The target is a DUF928 domain-containing protein from cyanobacteria (Cyanophyceae). Its site is a surface of strands bearing exposed aromatic side chains, edged by loops with polar and charged residues.

Target sequence: MPTKNKFLLRYLQLGTALLITLSALSIWTMPSSAARVVFKPPGDRAPKTSAGGASRNDSTCGIASNKPPGENVTPLLPESDIGLTLAEHPTIFIYVPETSAKAVFFSIQDANSNNIYQDYLNLPQKAGIIRVKLPISSPGLKVDQKYKWSLAMICTPSLEPDSPFVSGWIHRVSFANTLNNTQNLTLDSVIKLAASGLWYDTIFTLAELRRAQPNNQILTTSWQDLLNSVGLNAIANEPVIN

Starting design, a helical minibinder of 69 residues: MLKDLVKELGISEEEVEEIYERIKKKFGEELIKKKFDEEDLKKFEEKVEEKAEFYLLYRLFEKEKKEKK

Folding the sequences together gives this model.
């Protein structure tokens, strides 16, 4: 056996080890990508009689044309127009552009159109994302039931048939007890909720985290990642304003 | 459900037709501005019915509010 072949093999092994160690160092220098908040859609679907929808821009409401992305009232929902929740009294998030409207009319019905909750809500006087909570004083949502929420802009003395309008669905579910720890106000809880397809719980928990830690850039990036993951890039930088 | 709301509100067929026409005009203008297919037309009809029901529920809310005063 030629001794030169052993030396060449030895040098090749050293070169291979160096490349492996450099690759390992590169892995160590690229942190945090594994911690992204990405929503995993469940297989659930809205009832056949509903497709949640946003109205187009309407000059009656004084909606400004100078903001191309997010110019319309936009529900913060996955493309399926339905979200899951564990909550008896969930919070719904809606983007409202700059508008002359001072109020909205908000409602929730069960799948048979029986009324659960309806009322006027005041709008802040600026564009942004609003939160609408089903009040504790109202009947709570039942497990394994679907509910339709609706919101219309009040741009005239009273609501009109053609007022700007958005809607969406809520499905209250009960999951295994292992998800009960997702009530903690932590980014790990948000990641678990998102992976479990619990849209309303995910977005609510992350919004509360951001409120508690307004200067935490990781949470701001997580918010943008969440909204981007469901095709809401146009409003991912809009603030929650209420 | 919509027939029940119309009956409870006591509104005329002419007013119901006007409500539908206003809603259809709004969504029809949006539909025409983009290319659309048969699925879009089915969704259009469903959205018109959804919005009409929502509006009539609002009218009932306002009627009941006035009757409590």
């Amino acid at each position: 056996m030629p001794t030169k072949n052993k030396f060449l093999l030895r040098y090749l092994q050293l070169g291979t080890a160096l490349l492996i160690t450099l690759s390992a160092l590169s892995i160590w220098t690229m942190p945090s990508s594994a911690a992204r908040v990405v929503f995993k859609p469940p297989g659930d679907r809205a009832p056949k009689t509903s497709a949640g929808g946003a109205s187009r821009n309407d000059s009656t409401c004084g909606i400004a044309s100078n903001k191309p992305p997010g110019e319309n009232v936009t529900p913060l929902l996955p493309e399926s127009d339905i979200g899951l929740t564990l909550a008896e009294h969930p919070t719904i998030f809606i983007y409202v552009p700059e508008t002359s409207a001072k109020a909205v009319f908000f409602s929730i019905q069960d799948a048979n159109s029986n009324n659960i909750y309806q009322d006027y809500l005041n709008l802040p006087q600026k564009a942004g994302i609003i939160r609408v909570k089903l009040p504790i004083s109202s009947p709570g949502l039942k497990v394994d039931q679907k509910y339709k929420w609706s919101l219309a802009m009040i741009c005239t003395p009273s609501l009109e048939p053609d007022s700007p309008f958005v809607s969406g669905w809520i499905h209250r579910v009960s999951f295994a007890n292992t998800l009960n720890n997702t009530q903690n106000l932590t980014l790990d809880s948000v990641i678990k909720l998102a992976a479990s397809g619990l849209w309303y719980d995910t977005i609510f928990t992350l919004a509360e985290l951001r409120r508690a830690q307004p200067n935490n850039q990781i949470l701001t990036t997580s918010w943008q990642d969440l909204l981007n993951s469901v095709g809401l890039n146009a409003i991912a930088n809009e603030p929650v304003i209420n | 459900m919509l027939k029940d709301l119309v009956k409870e509100l006591g509104i005329s067929e002419e007013e119901v037709e006007e409500i539908y026409e206003r809603i259809k005009k709004k969504f029809g203008e949006e539909l025409i501005k983009k290319k659309f297919d048969e699925e879009d037309l089915k969704k259009f009809e469903e959205k018109v019915e959804e919005k009409a029901e929502f509006y009539l529920l609002y009218r009932l809310f306002e009627k009941e509010k006035k009757e409590k005063k």

All structures and effects on binding described here come from computation, not experiment.

At the start, the binder's helix 3 lays Phe54, Tyr58 and Phe61 across a patch formed by target Phe105, Tyr120, Leu159 and Phe165. Helix 2 meets the target loop carrying Glu160, Pro161 and Asp162. Each mutant is made from, and compared with, the best design so far, called the template.

## Mutant 1: aromatics around the target loop

With I19Y/R22Y/K26Y/Y55W, computed binding goes down sharply. In the template, binder Ile19, Arg22 and Tyr55 surround target Pro161, while Arg22 forms salt bridges to target Glu160 and Asp162, and binder Lys26 pairs with target Asp58. The mutant cannot be placed reliably, so its contacts are unknown. Lost positive charge and crowding by larger rings are both plausible causes.

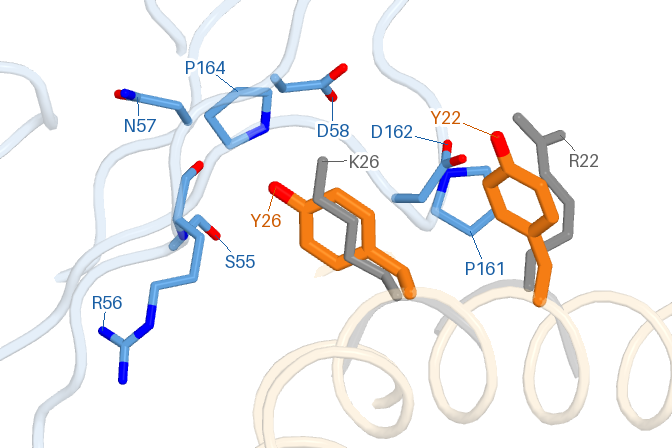
K26Y and R22Y laid onto the template's pose, with old side chains gray, new ones orange, and target residues, including Arg56, Asp58, Pro161 and Asp162, blue. These views use one predicted model apiece and draw its polar contacts as dashes; the text follows the consensus of the predictions, so the two can differ.

## Mutant 2: positions 23, 46, 57 and 61

I23V/E46D/L57D/F61Y is less likely to bind, by the model. Binder Val23 still touches target Pro161, and Tyr61 keeps the phenylalanine's target partners, Phe105, Gln118 and Tyr120. Binder Asp57 trades packing against target Gln109 for a hydrogen bond, and Asp46 reaches target Thr49. With so much preserved, the contacts do not single out a cause.

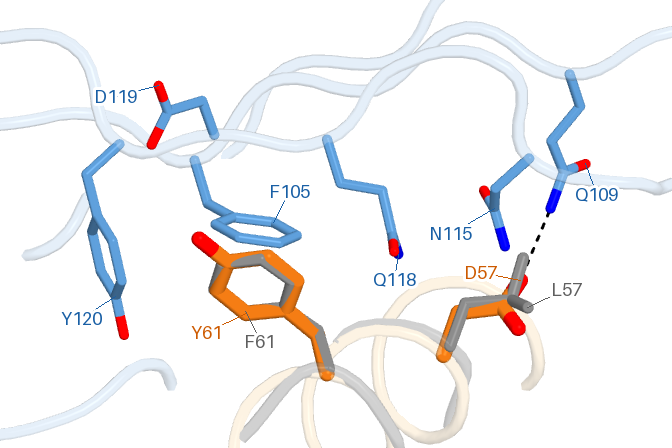
F61Y and L57D beside target Phe105, Gln109, Gln118 and Tyr120.

## Mutant 3: glutamines in helix 3

Computed binding goes up with E46Q/K51Q, which becomes the template. Binder Lys51 hydrogen-bonds to the backbone of target Ser163 and rests against target Phe165. Gln51 does both and adds a bond to the backbone of target Pro161. An amide, able to donate and accept hydrogen bonds, suits exposed loop backbone. Binder position 46 has no lasting contact in either form, so K51Q is the likelier contributor, though it is not tested alone.

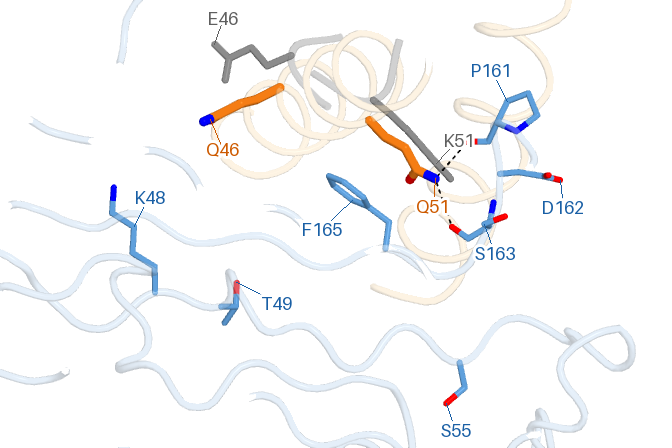
K51Q and E46Q with target Thr49, Pro161, Ser163 and Phe165.

## Mutant 4: charges at the rim

E29L/K33H/E62R/K65L leaves computed binding about level, and the template stays. Binder Leu29 gives up a salt bridge to target Arg56, and Arg62 loses the glutamate's hydrogen bond to target Tyr120. Binder His33 and Leu65 only graze the target. These peripheral polar bonds seem to be worth little, perhaps because water competes for them.

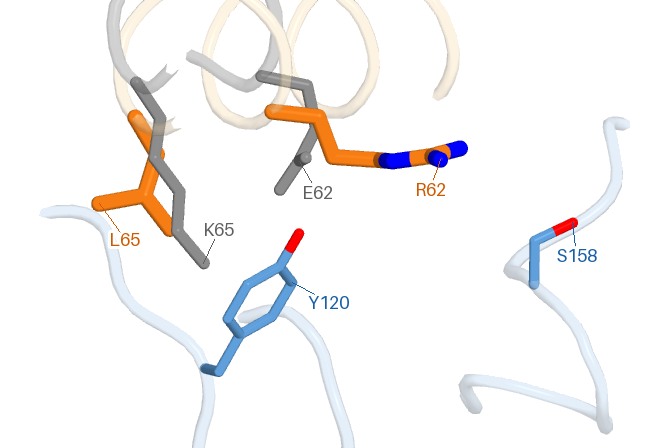
E62R and K65L near target Tyr120 and Ser158.

## Mutant 5: positions 30, 40, 58 and 65

By the model, E30F/D40G/Y58E/K65Q is about as likely to bind as the template, and it is not kept. Binder Tyr58 lies against target Phe105, Tyr120 and Leu159, hydrogen-bonding to Tyr120 and the Leu159 backbone. Glu58 retains the packing and the Tyr120 bond, which may explain the tolerance, although the binder also shifts on the site. The other new residues make no persistent contact.

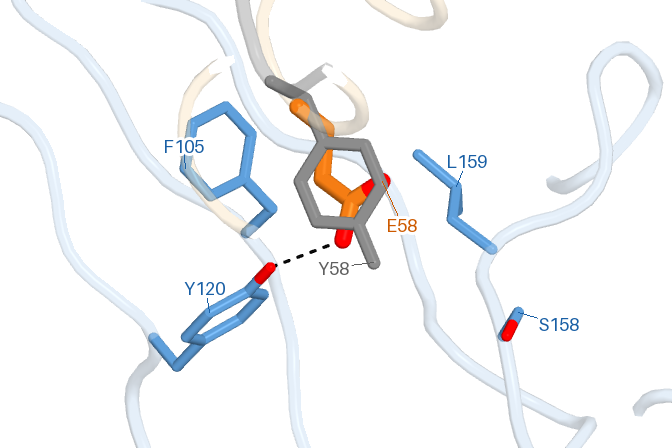
Y58E among target Phe105, Tyr120, Ser158 and Leu159.

## Mutant 6: charge reversal at 62

E62K alone makes no appreciable difference to computed binding and is set aside. Where binder Glu62 hydrogen-bonds to target Tyr120, the lysine merely brushes target Tyr120 and Ser158. Binder Glu53 also loses its links to target Ser113 and Lys148. As in mutant 4, neither glutamate's bonds appear essential.

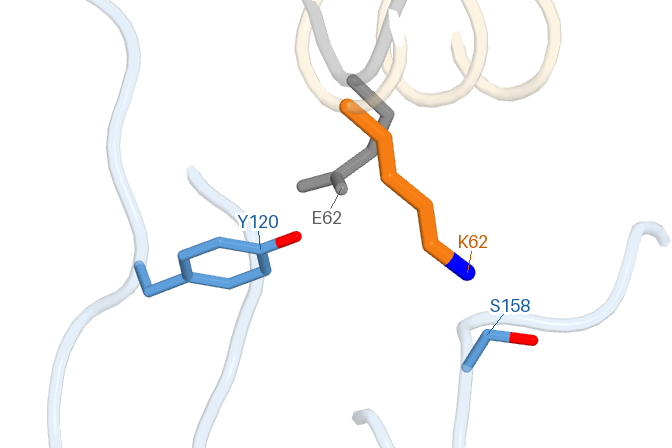
E62K next to target Tyr120 and Ser158.

## Mutant 7: positions 22 and 57

R22E/L57M sends computed binding down. Binder Glu22 still lies against the target loop, but it puts a negative charge beside target Glu160 and Asp162, where arginine forms salt bridges. Binder Met57 touches target Gln109 just as leucine does. Attraction turned to repulsion at position 22 is therefore the more plausible cause.

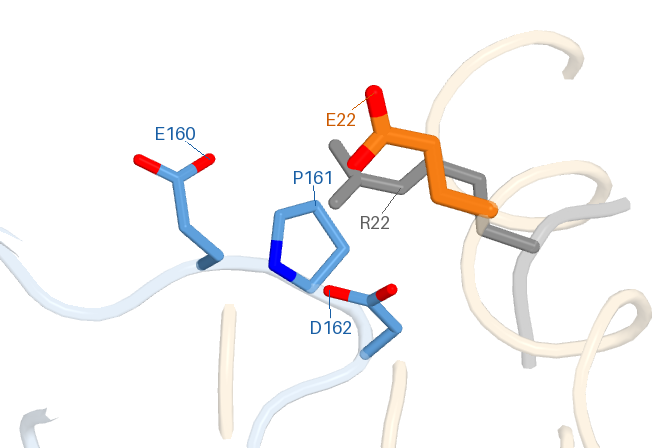
R22E facing target Glu160, Pro161 and Asp162.

## Mutant 8: serine at 58

The single mutation Y58S makes the design less likely to bind, by the model. Binder Ser58 touches only target Phe105, losing the tyrosine's packing and hydrogen bonds with target Tyr120 and Leu159. Since glutamate is tolerated in mutant 5, this position seems to need enough length to reach those residues more than it needs a ring.

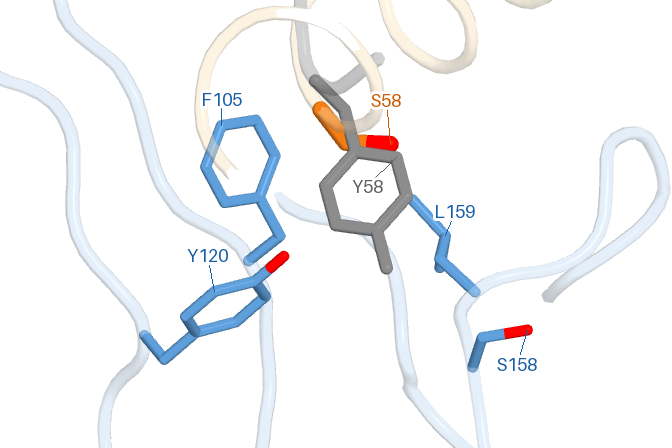
Y58S with target Phe105, Tyr120 and Leu159.

## Mutant 9: positions 1, 26, 43 and 57

Computed binding holds roughly steady with M1G/K26V/K43E/L57G, so the template is retained. Binder Val26 stays against target Asp162 but lacks the lysine's hydrogen bond to the target Ser163 backbone. Binder Gly57 exchanges packing on target Gln109 for a backbone hydrogen bond to target Gln118. Binder Gly1 scarcely reaches target Ser113, and binder Glu43 has no regular partner. None of the replaced side chains appears indispensable.

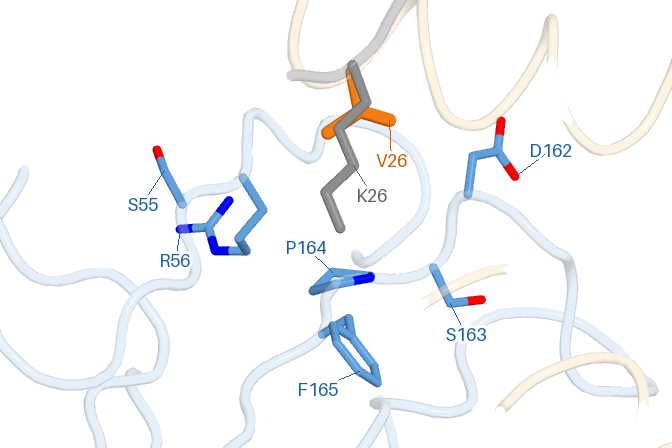
K26V near target Arg56, Asp162 and Ser163.

## Mutant 10: neutral residues at 22 and 26

With R22Y/K26Q, the model finds binding less likely. Binder Tyr22 keeps the packing against target Pro161 and Asp162, but a hydrogen bond to Asp162 replaces the salt bridges. Binder Gln26 touches only target Asp162. Because Val26 has that same reduced contact in mutant 9 without a net penalty, the missing charge at position 22 is the stronger suspect.

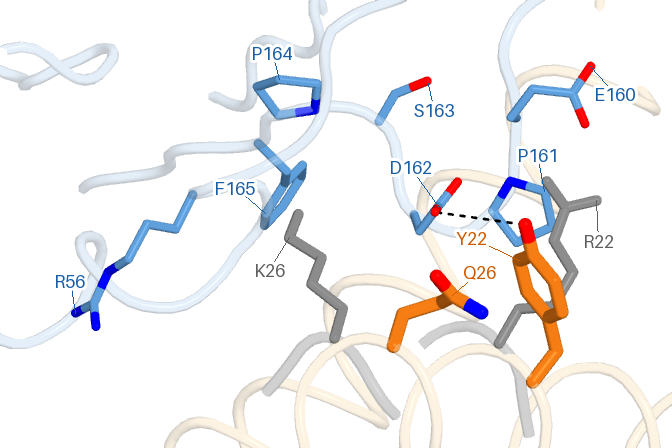
K26Q and R22Y along target Glu160, Pro161, Asp162 and Ser163.

## Mutant 11: arginine at 57

L57R leaves computed binding essentially unchanged and is not carried forward. Binder Arg57 keeps the leucine's contact with target Gln109 and extends to target Ser113, bonding to its backbone. Meanwhile, binder Glu53 loses its salt bridge to target Lys148. An added hydrogen bond on a flexible side chain need not bring a net gain.

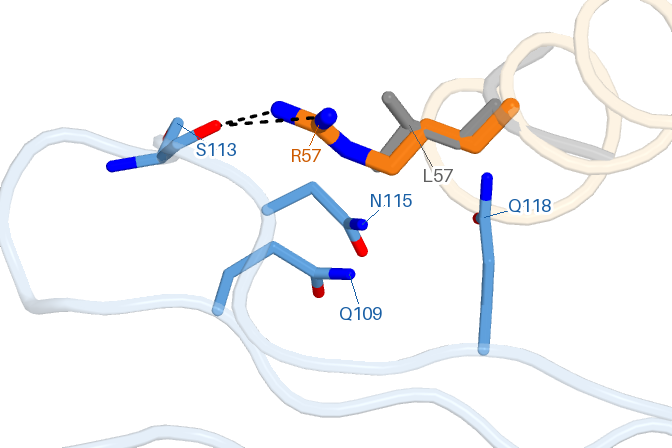
L57R beside target Gln109, Ser113, Asn115 and Gln118.

## Mutant 12: leucine at 28

G28L is more likely to bind, by the model, and becomes the template. Neither glycine nor leucine at this binder position keeps in contact with the target, so the interface offers no explanation. Leucine favors helical structure much more than glycine does, and it may steady helix 2, which presents binder Arg22 to the target loop.

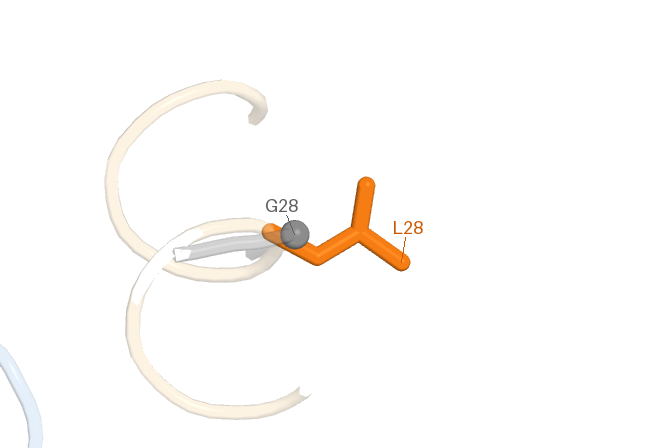
G28L in the binder, with no target residue close enough to draw.

## Mutant 13: phenylalanines 27 and 54

For F27A/F54L, computed binding is about the same, and the template stands. Binder Leu54 holds on to target Phe105, Ser150 and Phe165 but no longer reaches target Ala152 or Leu159. A smaller hydrophobic side chain apparently covers enough of the patch. Binder Ala27 makes only a glancing contact with target Arg56, where Phe27 has no stable partner.

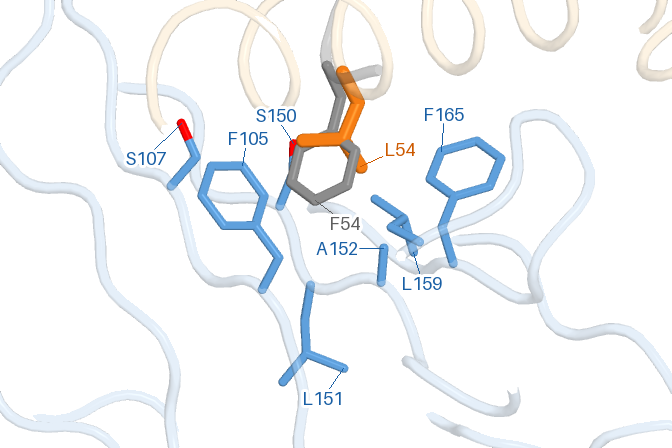
F54L among target Phe105, Ser150, Ala152, Leu159 and Phe165.

## Mutant 14: positions 26, 30, 50 and 61

K26Q/E30R/E50Q/F61W is far less likely to bind, by the model. Binder Glu50 sits against target Lys148 and Phe165 and hydrogen-bonds to target Ser167, whereas Gln50 leaves them for target Thr49, Ser50 and Ala51. Binder Gln26 and Arg30 form new hydrogen bonds, including ones to target Ser55 and Ala54 respectively, and binder Trp61 keeps the phenylalanine's partners. Losing the acid beside target Lys148 may matter, but the other mutations could share the cost.

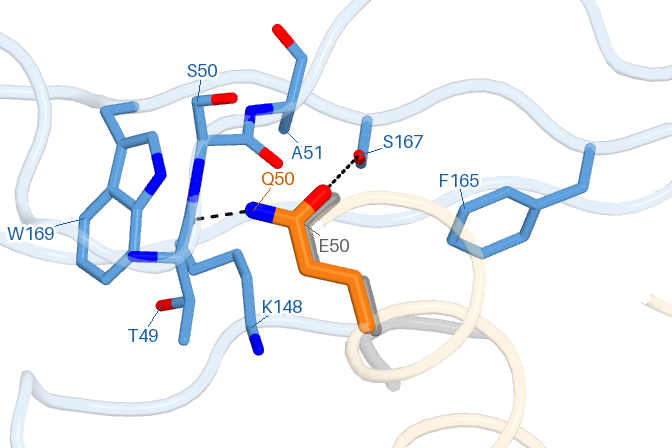
E50Q with target Thr49, Ser50, Ala51, Lys148, Phe165 and Ser167.

## Mutant 15: leucine at 36

Computed binding goes down with F36L. This residue lies in the binder loop between helices 2 and 3 and has no sustained target contact before or after, so direct contacts do not account for the loss. The phenylalanine ring may help hold the helices in position.

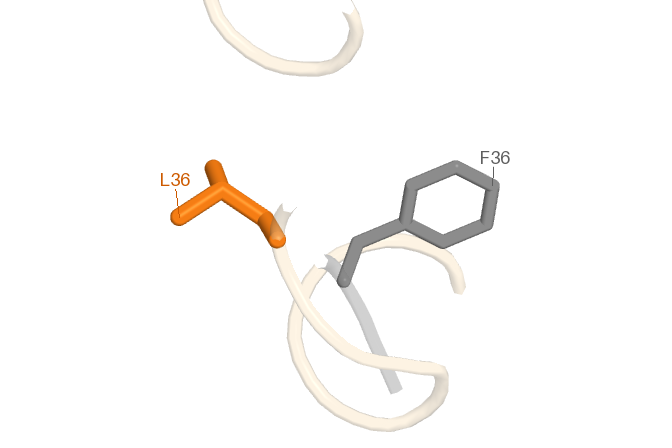
F36L in the binder, with no target residue near enough to show.

## Mutant 16: positions 26, 27, 29 and 57

K26V/F27Y/E29P/L57E raises computed binding and becomes the template. Binder Val26 rests against target Arg56 and Asp162, without the lysine's bond to target Ser163. Binder Tyr27 just reaches target Phe165, while binder Pro29 has no consistent contact. Binder Glu57 hydrogen-bonds to target Gln109 in place of leucine's packing, and binder Glu53 loses its bonds to the target. The gain could come from these contacts or from a change in the binder's shape, and no single mutation can be credited.

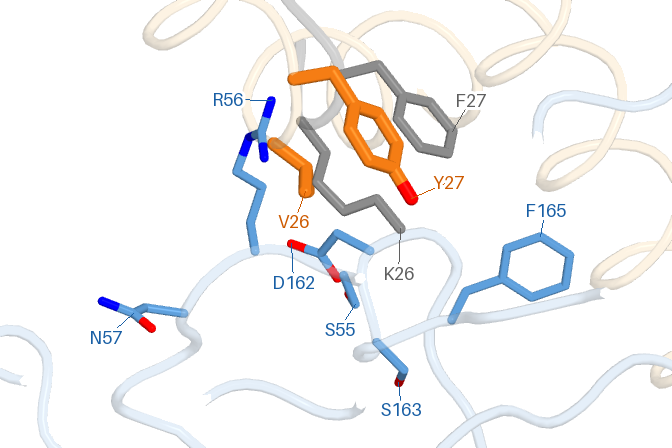
K26V and F27Y near target Arg56, Asp162, Ser163 and Phe165.

## What the target wants

The best design is mutant 16, which carries K26V/F27Y/G28L/E29P/E46Q/K51Q/L57E. By the model, it is far more likely to bind than the starting design, and its interface is predicted with confidence.

Final sequence: MLKDLVKELGISEEEVEEIYERIKKVYLPELIKKKFDEEDLKKFEQKVEEQAEFYLEYRLFEKEKKEKK

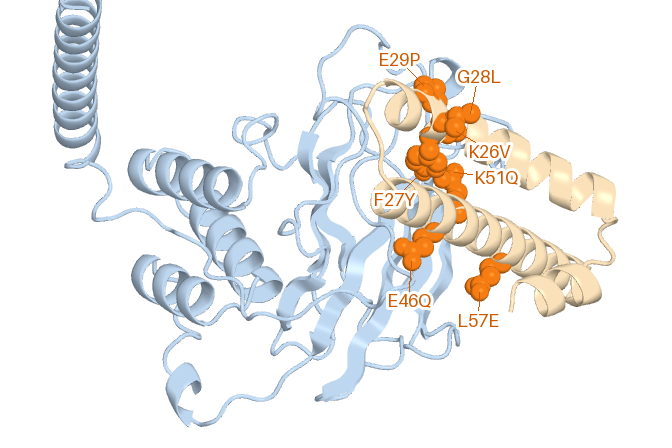
The final complex, with the target pale blue, the binder pale orange, and side chains that differ from the start as orange spheres.

At the target's Glu160–Pro161–Asp162 loop, the predictions favor arginine at binder position 22, with binder Ile19, Ile23 and Tyr55 enclosing the proline. They also favor designs with glutamine at 51 to bond to the loop's backbone and glutamate at 50 beside target Lys148 and Ser167. Over the target's aromatic patch, the preferred binder has a hydrophobic residue at 54, a side chain at 58 long enough to reach target Tyr120 and Leu159, and phenylalanine at 61, although alternatives at 61 are tested only in combination.

Binder positions 57 and 62 tolerate either charge. Away from the interface, the predictions favor leucine over glycine at 28 and phenylalanine over leucine at 36, possibly for support of the fold. They argue against removing or reversing the charge at 22, shortening 58 to serine, and, less certainly, replacing the acid at 50 or crowding the target loop with aromatic rings.